# Tuning a nanobody against a bacterial histidine kinase

The target was a histidine kinase from Enterobacterales, possibly just one domain of it. The binder was a 112-residue nanobody.

Target sequence: MSSHIPDDLPVLFAPPLWIEQILHNIVHNAVQAQDDNAAGTAWINLAAQTSDNGISITITDGGPGLSELALQQVFMPFFTTRAAGIGLGMALTETLIQRLNGSINVCNIAGLGGASFTLWLPVHPQEE

Starting nanobody: EVQLVESGGGLVQAGGSLRLSCVASGIDLEYNVNAWYRQPPGNERDWVATILGDRIEYADSVKGRFTVSRDNAKNTLYLQMNSLEPEDTATYYCWDHVFQIWGQGTLVTVSS

A model of the two together, with the target as the first chain:
Amino acid sequence: MSSHIPDDLPVLFAPPLWIEQILHNIVHNAVQAQDDNAAGTAWINLAAQTSDNGISITITDGGPGLSELALQQVFMPFFTTRAAGIGLGMALTETLIQRLNGSINVCNIAGLGGASFTLWLPVHPQEE
Amino acid sequence: EVQLVESGGGLVQAGGSLRLSCVASGIDLEYNVNAWYRQPPGNERDWVATILGDRIEYADSVKGRFTVSRDNAKNTLYLQMNSLEPEDTATYYCWDHVFQIWGQGTLVTVSS
């Protein structure tokens, strides 16, 4: 796993355990997506930066990417492409991000093959 | 304000070369996924190349002729285009995945 986390990021006024849960769920999803990748080298790239009075965090993996169905439904409760999965982690992740007035999206990366999740969290999650 | 600005397009004869630039402001390109796309006249936007750190991939139609590079000090993405063909005529766009933004585009015309 490679990462870039600048020293000059703003302090988020959000519960630390919520941030930890959000990041854990996204990274876990990226790890699980690559368990079956016998033909390629597994990798995850995490990068954070200041954006629009908040922090943008992008997590990109070297897996096969998401199907069209998964792109539309990855945040839906009980959606999973894994037989043993429960399908609640990404739904919780979106819920926590929405409670912080942030956003999350996902897309496949042309050429590189993997999925990329981008979340944005404001410094102040509660404005009016 | 987050912005991408392409430049370097123009008219060139077949077999010629051009280097396109994409200058970013309000974002740091170094650790983002960035891409070049092109839109031929009257057609849809086609993928050309993607870069993330040291990972670079090219569309088959340009592999071996086009090279992507990045100057982190200038926050600028480059597309070096060699051995240009009339089929390379298009408006070229840079893309940033993190902010999901496009530049305004720069027109490349390759004459036979």
């Amino acid at each position: 796993m490679s990462s870039h986390i600048p020293d000059d990021l703003p302090v988020l006024f959000a519960p630390p355990l919520w941030i930890e849960q959000i990041l854990h769920n996204i990274v876990h999803n990226a790890v699980q997506a690559q368990d079956d990748n016998a033909a390629g080298t597994a990798w995850i790239n995490l990068a954070a930066q200041t954006s629009d009075n908040g922090i943008s965090i992008t997590i990109t993996d070297g897996g096969p990417g998401l199907s069209e169905l998964a792109l539309q439904q990855v945040f839906m409760p009980f959606f999973t492409t894994r037989a043993a999965g429960i399908g609640l982690g990404m739904a919780l992740t979106e819920t926590l991000i929405q409670r912080l007035n942030g956003s999350i999206n996902v897309c496949n990366i042309a050429g590189l093959g993997g999925a990329s999740f981008t979340l944005w969290l404001p410094v102040h999650p509660q404005e009016e | 304000e987050v912005q991408l600005v392409e430049s370097g397009g123009g008219l060139v004869q077949a077999g010629g070369s051009l280097r396109l630039s994409c200058v970013a402001s309000g974002i740091d390109l170094e650790y983002n996924v960035n891409a070049w796309y092109r839109q031929p006249p009257g057609n849809e936007r086609d993928w050309v190349a993607t870069i993330l750190g040291d990972r670079i991939e090219y569309a088959d139609s340009v592999k071996g002729r086009f090279t992507v590079s990045r100057d982190n000090a200038k926050n600028t993405l480059y597309l070096q285009m060699n051995s240009l063909e009339p089929e390379d005529t298009a408006t070229y766009y840079c893309w940033d995945h993190v902010f999901q933004i496009w530049g305004q585009g720069t027109l490349v015309t390759v004459s036979s």

The site lay mostly on β-strands, including the target's Trp43 to Ser51, Ser56 to Thr60, Ser116 and Thr118, with Asp52 and Ala110 to Leu112 in loops. Residues are numbered sequentially along each chain, without an antibody numbering scheme.

All structures and binding effects here were computed and would need experiments to confirm them. Each mutant was built on, and compared with, the best design so far, called the parent.

## 1. V98I+F99Y

With V98I+F99Y, predicted binding deteriorated. In the parent's CDR3, Val98 rested against the target's Thr58, and Phe99 against its Gln49 and Ser51. Both replacements added a little bulk, but the mutant could not be placed reliably on the target, leaving the cause unclear.

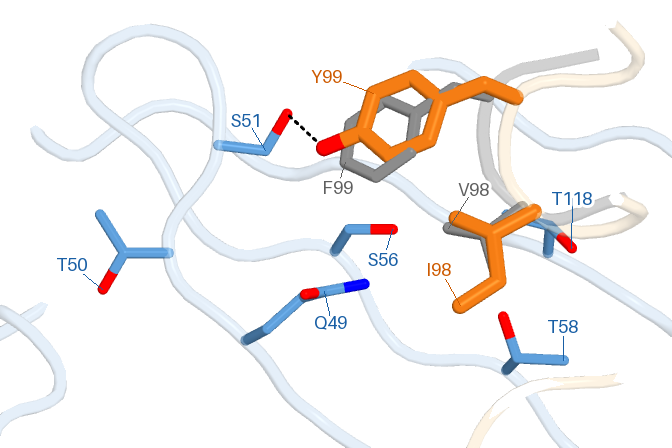
V98I+F99Y near the target's Gln49, Ser51 and Thr58, with old side chains gray, new ones orange and target residues blue. Only one of the repeated predictions is pictured each time, with dashes for its possible hydrogen bonds; only those that persist from model to model count as bonds in the text.

## 2. D28T+F99K

In terms of predicted binding, D28T+F99K was an improvement. Thr28 in CDR1 kept the backbone hydrogen bond that Asp28 had made to the target's Gln49. Lys99 traded phenylalanine's packing for a hydrogen bond to the target's Ser51 and a salt bridge with its Asp52. An amine plausibly suited this polar, acidic spot, though neither replacement was tested alone. This mutant became the parent.

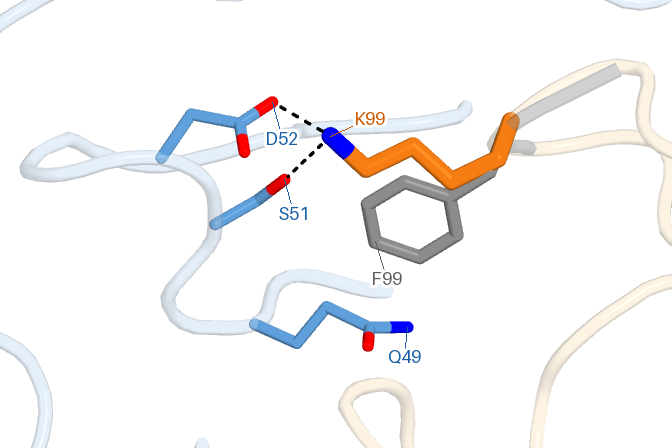
F99K beside the target's Gln49, Ser51 and Asp52.

## 3. Y31R

Y31R gave what was likely a poorer binder than the parent. Arg31 in CDR1 leaned on the target's His4, as Tyr31 had, so the contacts did not explain the drop.

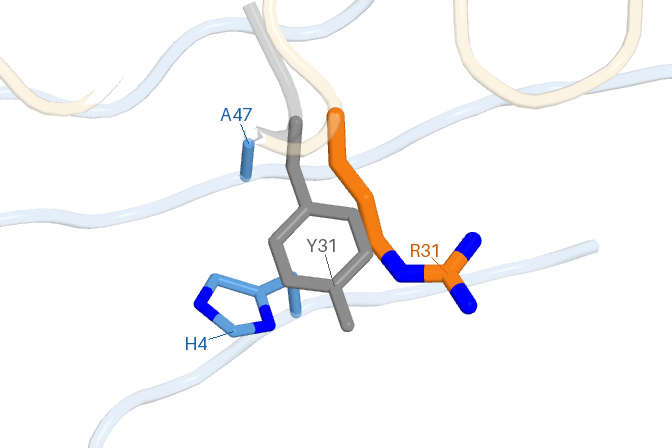
Y31R with the target's His4 and Ala47.

## 4. I27T+L52Y

When I27T+L52Y went into the binder, computed affinity fell sharply. Ile27 in CDR1 had only grazed the target's Gln49, whereas Leu52 in CDR2 had nestled among its Trp43, Asn45, Thr60 and Leu112. No dependable binding arrangement emerged. Crowding by tyrosine was a possible cause, but this pair could not settle it.

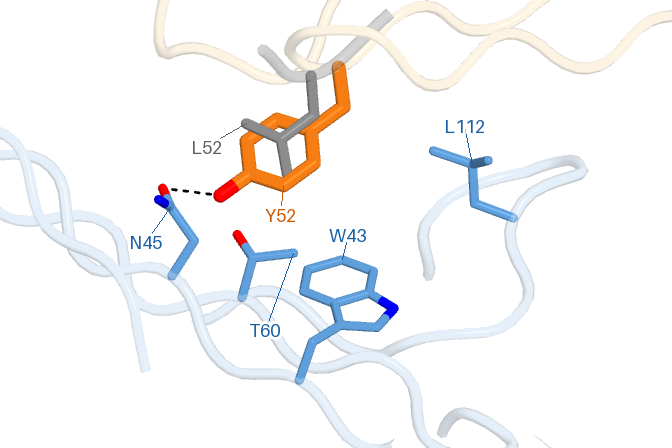
L52Y among the target's Trp43, Asn45, Thr60 and Leu112.

## 5. V98Y

The binder bearing V98Y was predicted to stick far less well than the parent. Val98 had lightly brushed the target's Gln49, Ser56, Thr58 and Thr118. Tyr98 pressed against Gln49 and Ser56 and hydrogen-bonded to Ser51, but the binder's Gln100 lost its hydrogen bond to the target's Asn105. The rigid ring may have displaced CDR3.

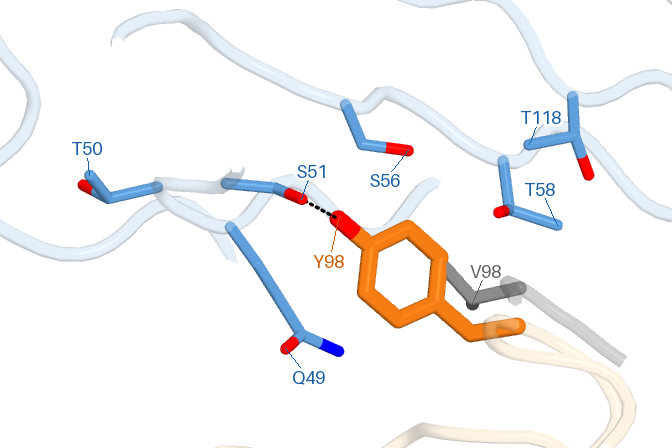
V98Y near the target's Gln49, Ser51, Ser56 and Thr58.

## 6. Y31D+N32L

Under Y31D+N32L, modelled affinity moved downward. Asp31 still touched the target's His4. Leu32, however, could not make Asn32's side-chain hydrogen bond to the target's Gln49 and only skimmed that residue and Ala47. The lost bond may have contributed, as may the new charge at 31.

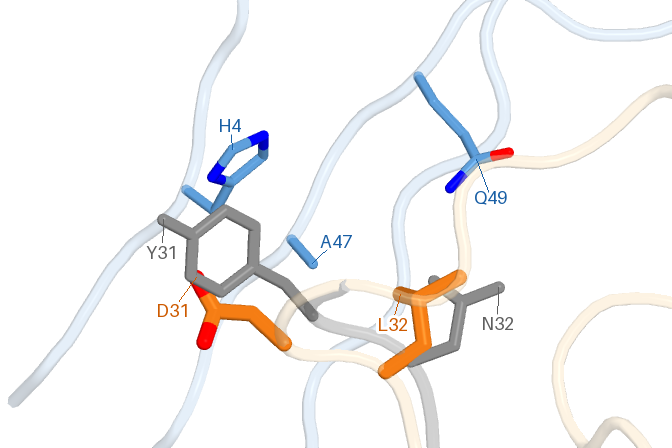
Y31D+N32L with the target's His4, Ala47 and Gln49.

## 7. L52A

L52A weakened predicted binding. Of leucine's four target partners, alanine reached only Trp43. Elsewhere, the binder's Tyr31 gained a backbone hydrogen bond to the target's Asn45 and its Arg55 met Leu112, while its Asn32 and Gln100 lost their hydrogen bonds. A lone methyl group probably left the space underfilled.

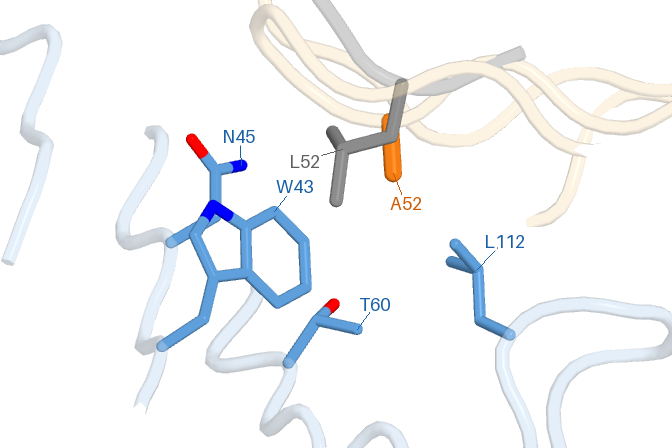
L52A amid the target's Trp43, Asn45, Thr60 and Leu112.

## 8. Y31H+V98M

For predicted binding, Y31H+V98M was a step forward. His31 stayed against the target's His4, adding a hydrogen bond to it and a backbone hydrogen bond to Asn45. Where valine had made only glancing contact, Met98 lay across the target's Ala47, Ala48, Gln49, Ser56 and Thr58. Its flexible, unbranched chain seemed able to follow the strands as tyrosine could not. Either replacement could have driven the gain, and both were carried forward.

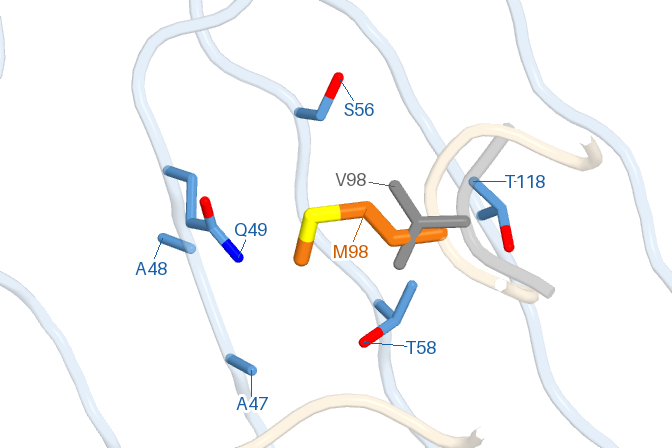
V98M with the target's Ala47, Ala48, Gln49, Ser56 and Thr58.

## 9. V33F+K99L

V33F+K99L likely made a weaker binder than the parent. Phe33 in CDR1 touched the target's Ile109, just as valine had. Leu99 gave up lysine's hydrogen bond to Ser51 and salt bridge with Asp52, hardly reaching the target. The binder's His97 also shifted its packing from Ile109 to Cys107. Losing the charge pair was a plausible cause, though the larger ring could have contributed.

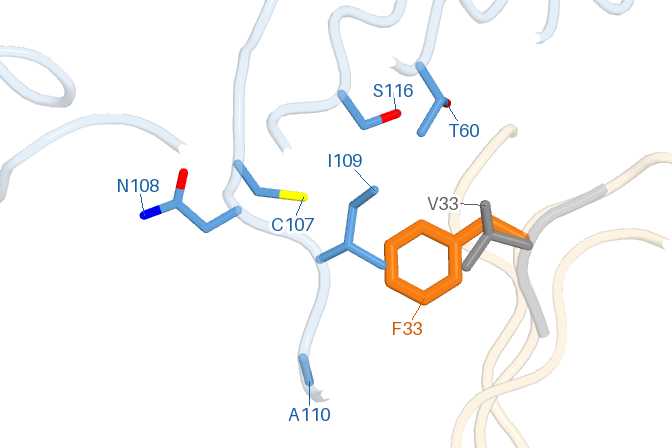
V33F near the target's Cys107, Ile109 and Ala110.

## 10. M98Y

With M98Y in the binder, predicted affinity dropped steeply. Tyr98 retained contact with the target's Gln49 and Ser56 but lost methionine's hold on Ala47, Ala48 and Thr58. Tyrosine had now fared badly in two backgrounds, suggesting that shape mattered more here than size.

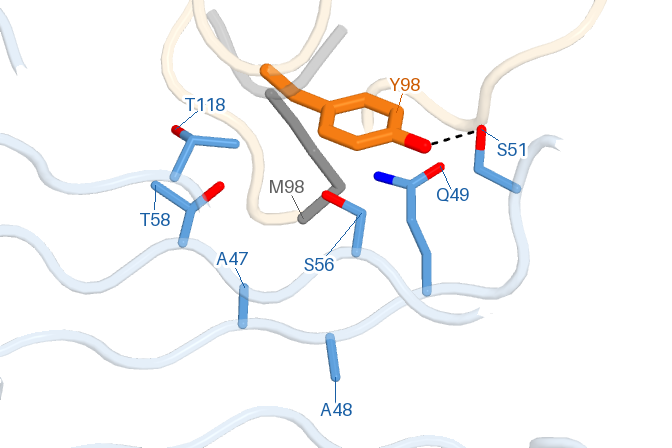
M98Y beside the target's Ala47, Ala48, Gln49, Ser56 and Thr58.

## 11. T28P

The T28P binder was expected to hold the target less tightly than the parent. The backbone hydrogen bond from position 28 to the target's Gln49 disappeared, as did the one from the binder's Gln100 to Asn105, although its Ile27 settled against Gln49. Proline lacks a backbone NH and restricts loop shape, either of which could explain the loss.

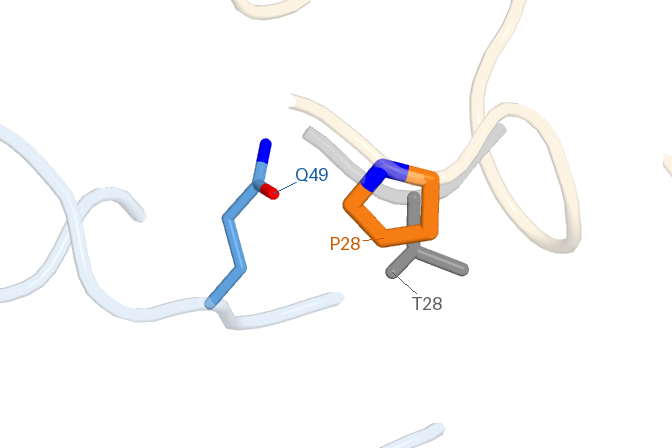
T28P next to the target's Gln49.

## 12. L52Y

Under L52Y alone, computed affinity moved far downward. Again the model found no convincing way to seat the binder. Tyrosine was therefore sufficient for the setback in this parent, probably because it did not fit leucine's space among the target's Trp43, Asn45, Thr60 and Leu112.

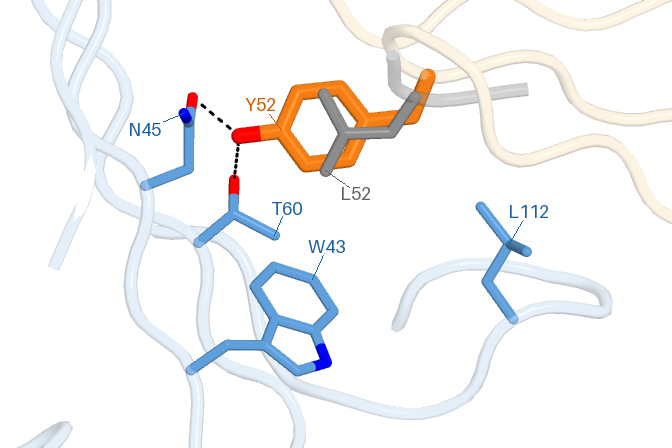
L52Y with the target's Trp43, Asn45, Thr60 and Leu112.

## 13. H31L+H97I

With H31L+H97I, predicted binding deteriorated greatly. Leu31 still touched the target's His4 but lost both of His31's hydrogen bonds. In CDR3, Ile97 lay against the target's Cys107 and Ser116, without histidine's hydrogen bonds to Ser116 and Thr118. The binder's Met98 also lost Ala47, Ala48 and Thr58. Removing polar groups at two positions probably hurt, though their shares could not be separated.

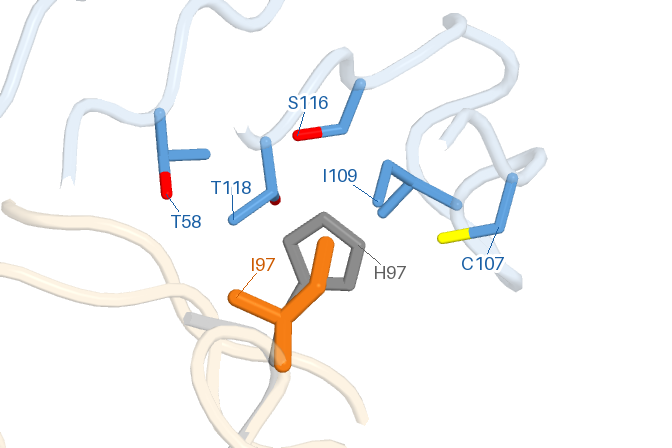
H97I near the target's Cys107, Ile109, Ser116 and Thr118.

## 14. I27L+L52F

In terms of modelled binding, I27L+L52F was a large step backward. Leu27, like isoleucine, scarcely met the target's Gln49. Phe52 kept the target's Trp43, Asn45 and Thr60 but lost Leu112. Farther off, the binder's His97 moved from Ile109 to Cys107, and its Met98 lost Ala48 and Thr58. The ring at 52 was the likelier cause, given the tyrosine result.

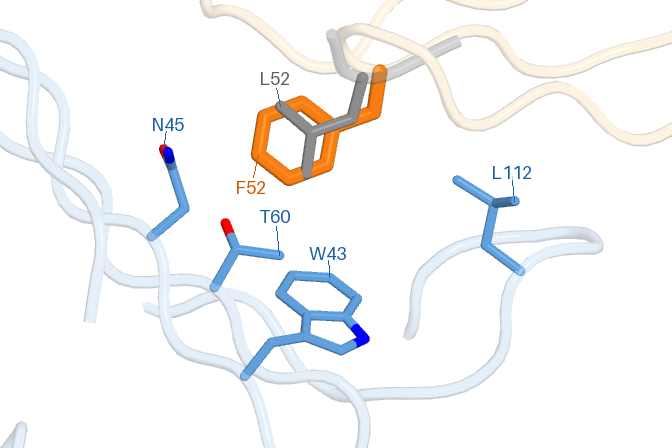
L52F among the target's Trp43, Asn45, Thr60 and Leu112.

## 15. T28G

T28G gave a binder likely on par with the parent. Glycine preserved the backbone hydrogen bond to the target's Gln49, suggesting that threonine's side chain contributed little. The parent kept Thr28.

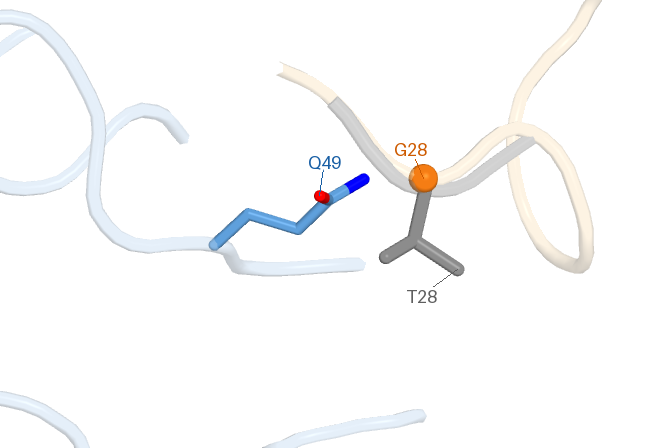
T28G beside the target's Gln49.

## 16. H97N

When H97N went into the binder, predicted affinity rose. Asn97 kept the hydrogen bond to the target's Ser116 but gave up histidine's packing and its bond to Thr118. The binder's Asn32 and Gln100 also lost their hydrogen bonds. In exchange, its Trp95 settled onto the target's Cys107 and Ile109, and its Met98 reached Ile57. The smaller polar side chain may have let its neighbors sit closer. This mutant became the parent.

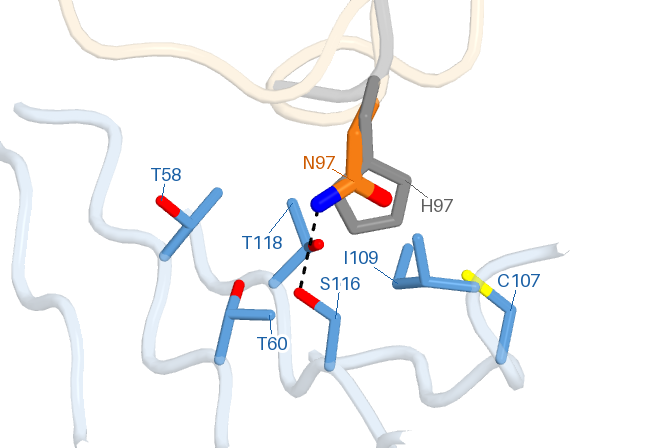
H97N with the target's Cys107, Ile109, Ser116 and Thr118.

## 17. T28G

The new parent bearing T28G was predicted to stick about as well as before. The backbone hydrogen bond to the target's Gln49 persisted, and the binder's Asn32 regained its own bond to that residue with no evident benefit. Thr28 stayed.

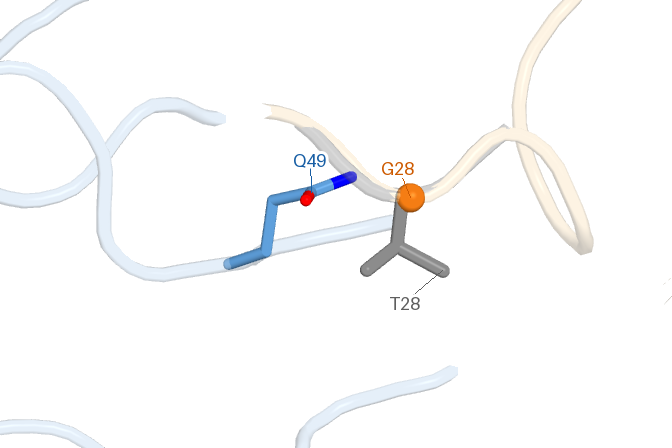
T28G and the target's Gln49.

## What this target wants from a binder

The best design was mutant 16, carrying D28T+Y31H+H97N+V98M+F99K. It had a confidently modelled interface and was predicted to bind far better than the starting nanobody.

Final sequence: EVQLVESGGGLVQAGGSLRLSCVASGITLEHNVNAWYRQPPGNERDWVATILGDRIEYADSVKGRFTVSRDNAKNTLYLQMNSLEPEDTATYYCWDNMKQIWGQGTLVTVSS

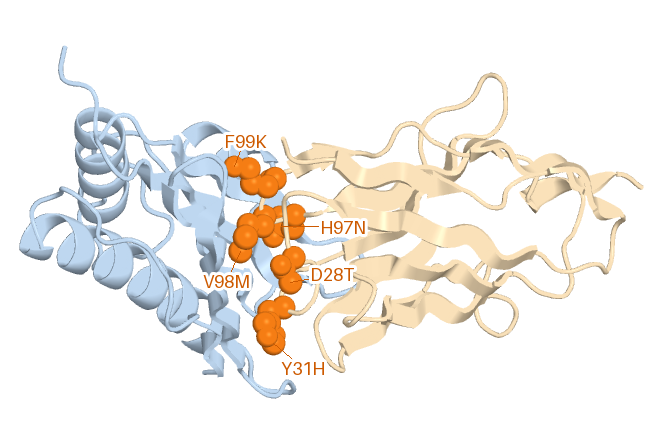
The final complex, with the target pale blue, the binder pale orange and side chains that differ from the start as orange spheres.

In CDR3, the predictions favored a small polar residue at 97 to bond with the target's Ser116, a flexible hydrophobic chain at 98 to lie across its strands, and lysine at 99 to pair with its Asp52. In CDR1, they favored histidine at 31 against the target's His4, and a backbone at 28 able to bond with Gln49. Support for His31, Met98 and Lys99 came partly from paired replacements, so their individual contributions remained uncertain.

In CDR2, the predictions favored leucine at 52, a mid-sized aliphatic side chain between the target's Trp43 and Leu112. The binder's Val33, Trp47, Thr50, Glu57 and Trp95 covered the target's Cys107 to Leu112 stretch, and Arg55 met Trp43, though of these only Val33 was varied.

The predictions argued against aromatic rings or alanine at 52, tyrosine at 98, proline at 28 and arginine at 31. Mutants that swapped the polar groups at 31, 32, 97 or 99 for aliphatic ones also fared worse, though always alongside a second replacement.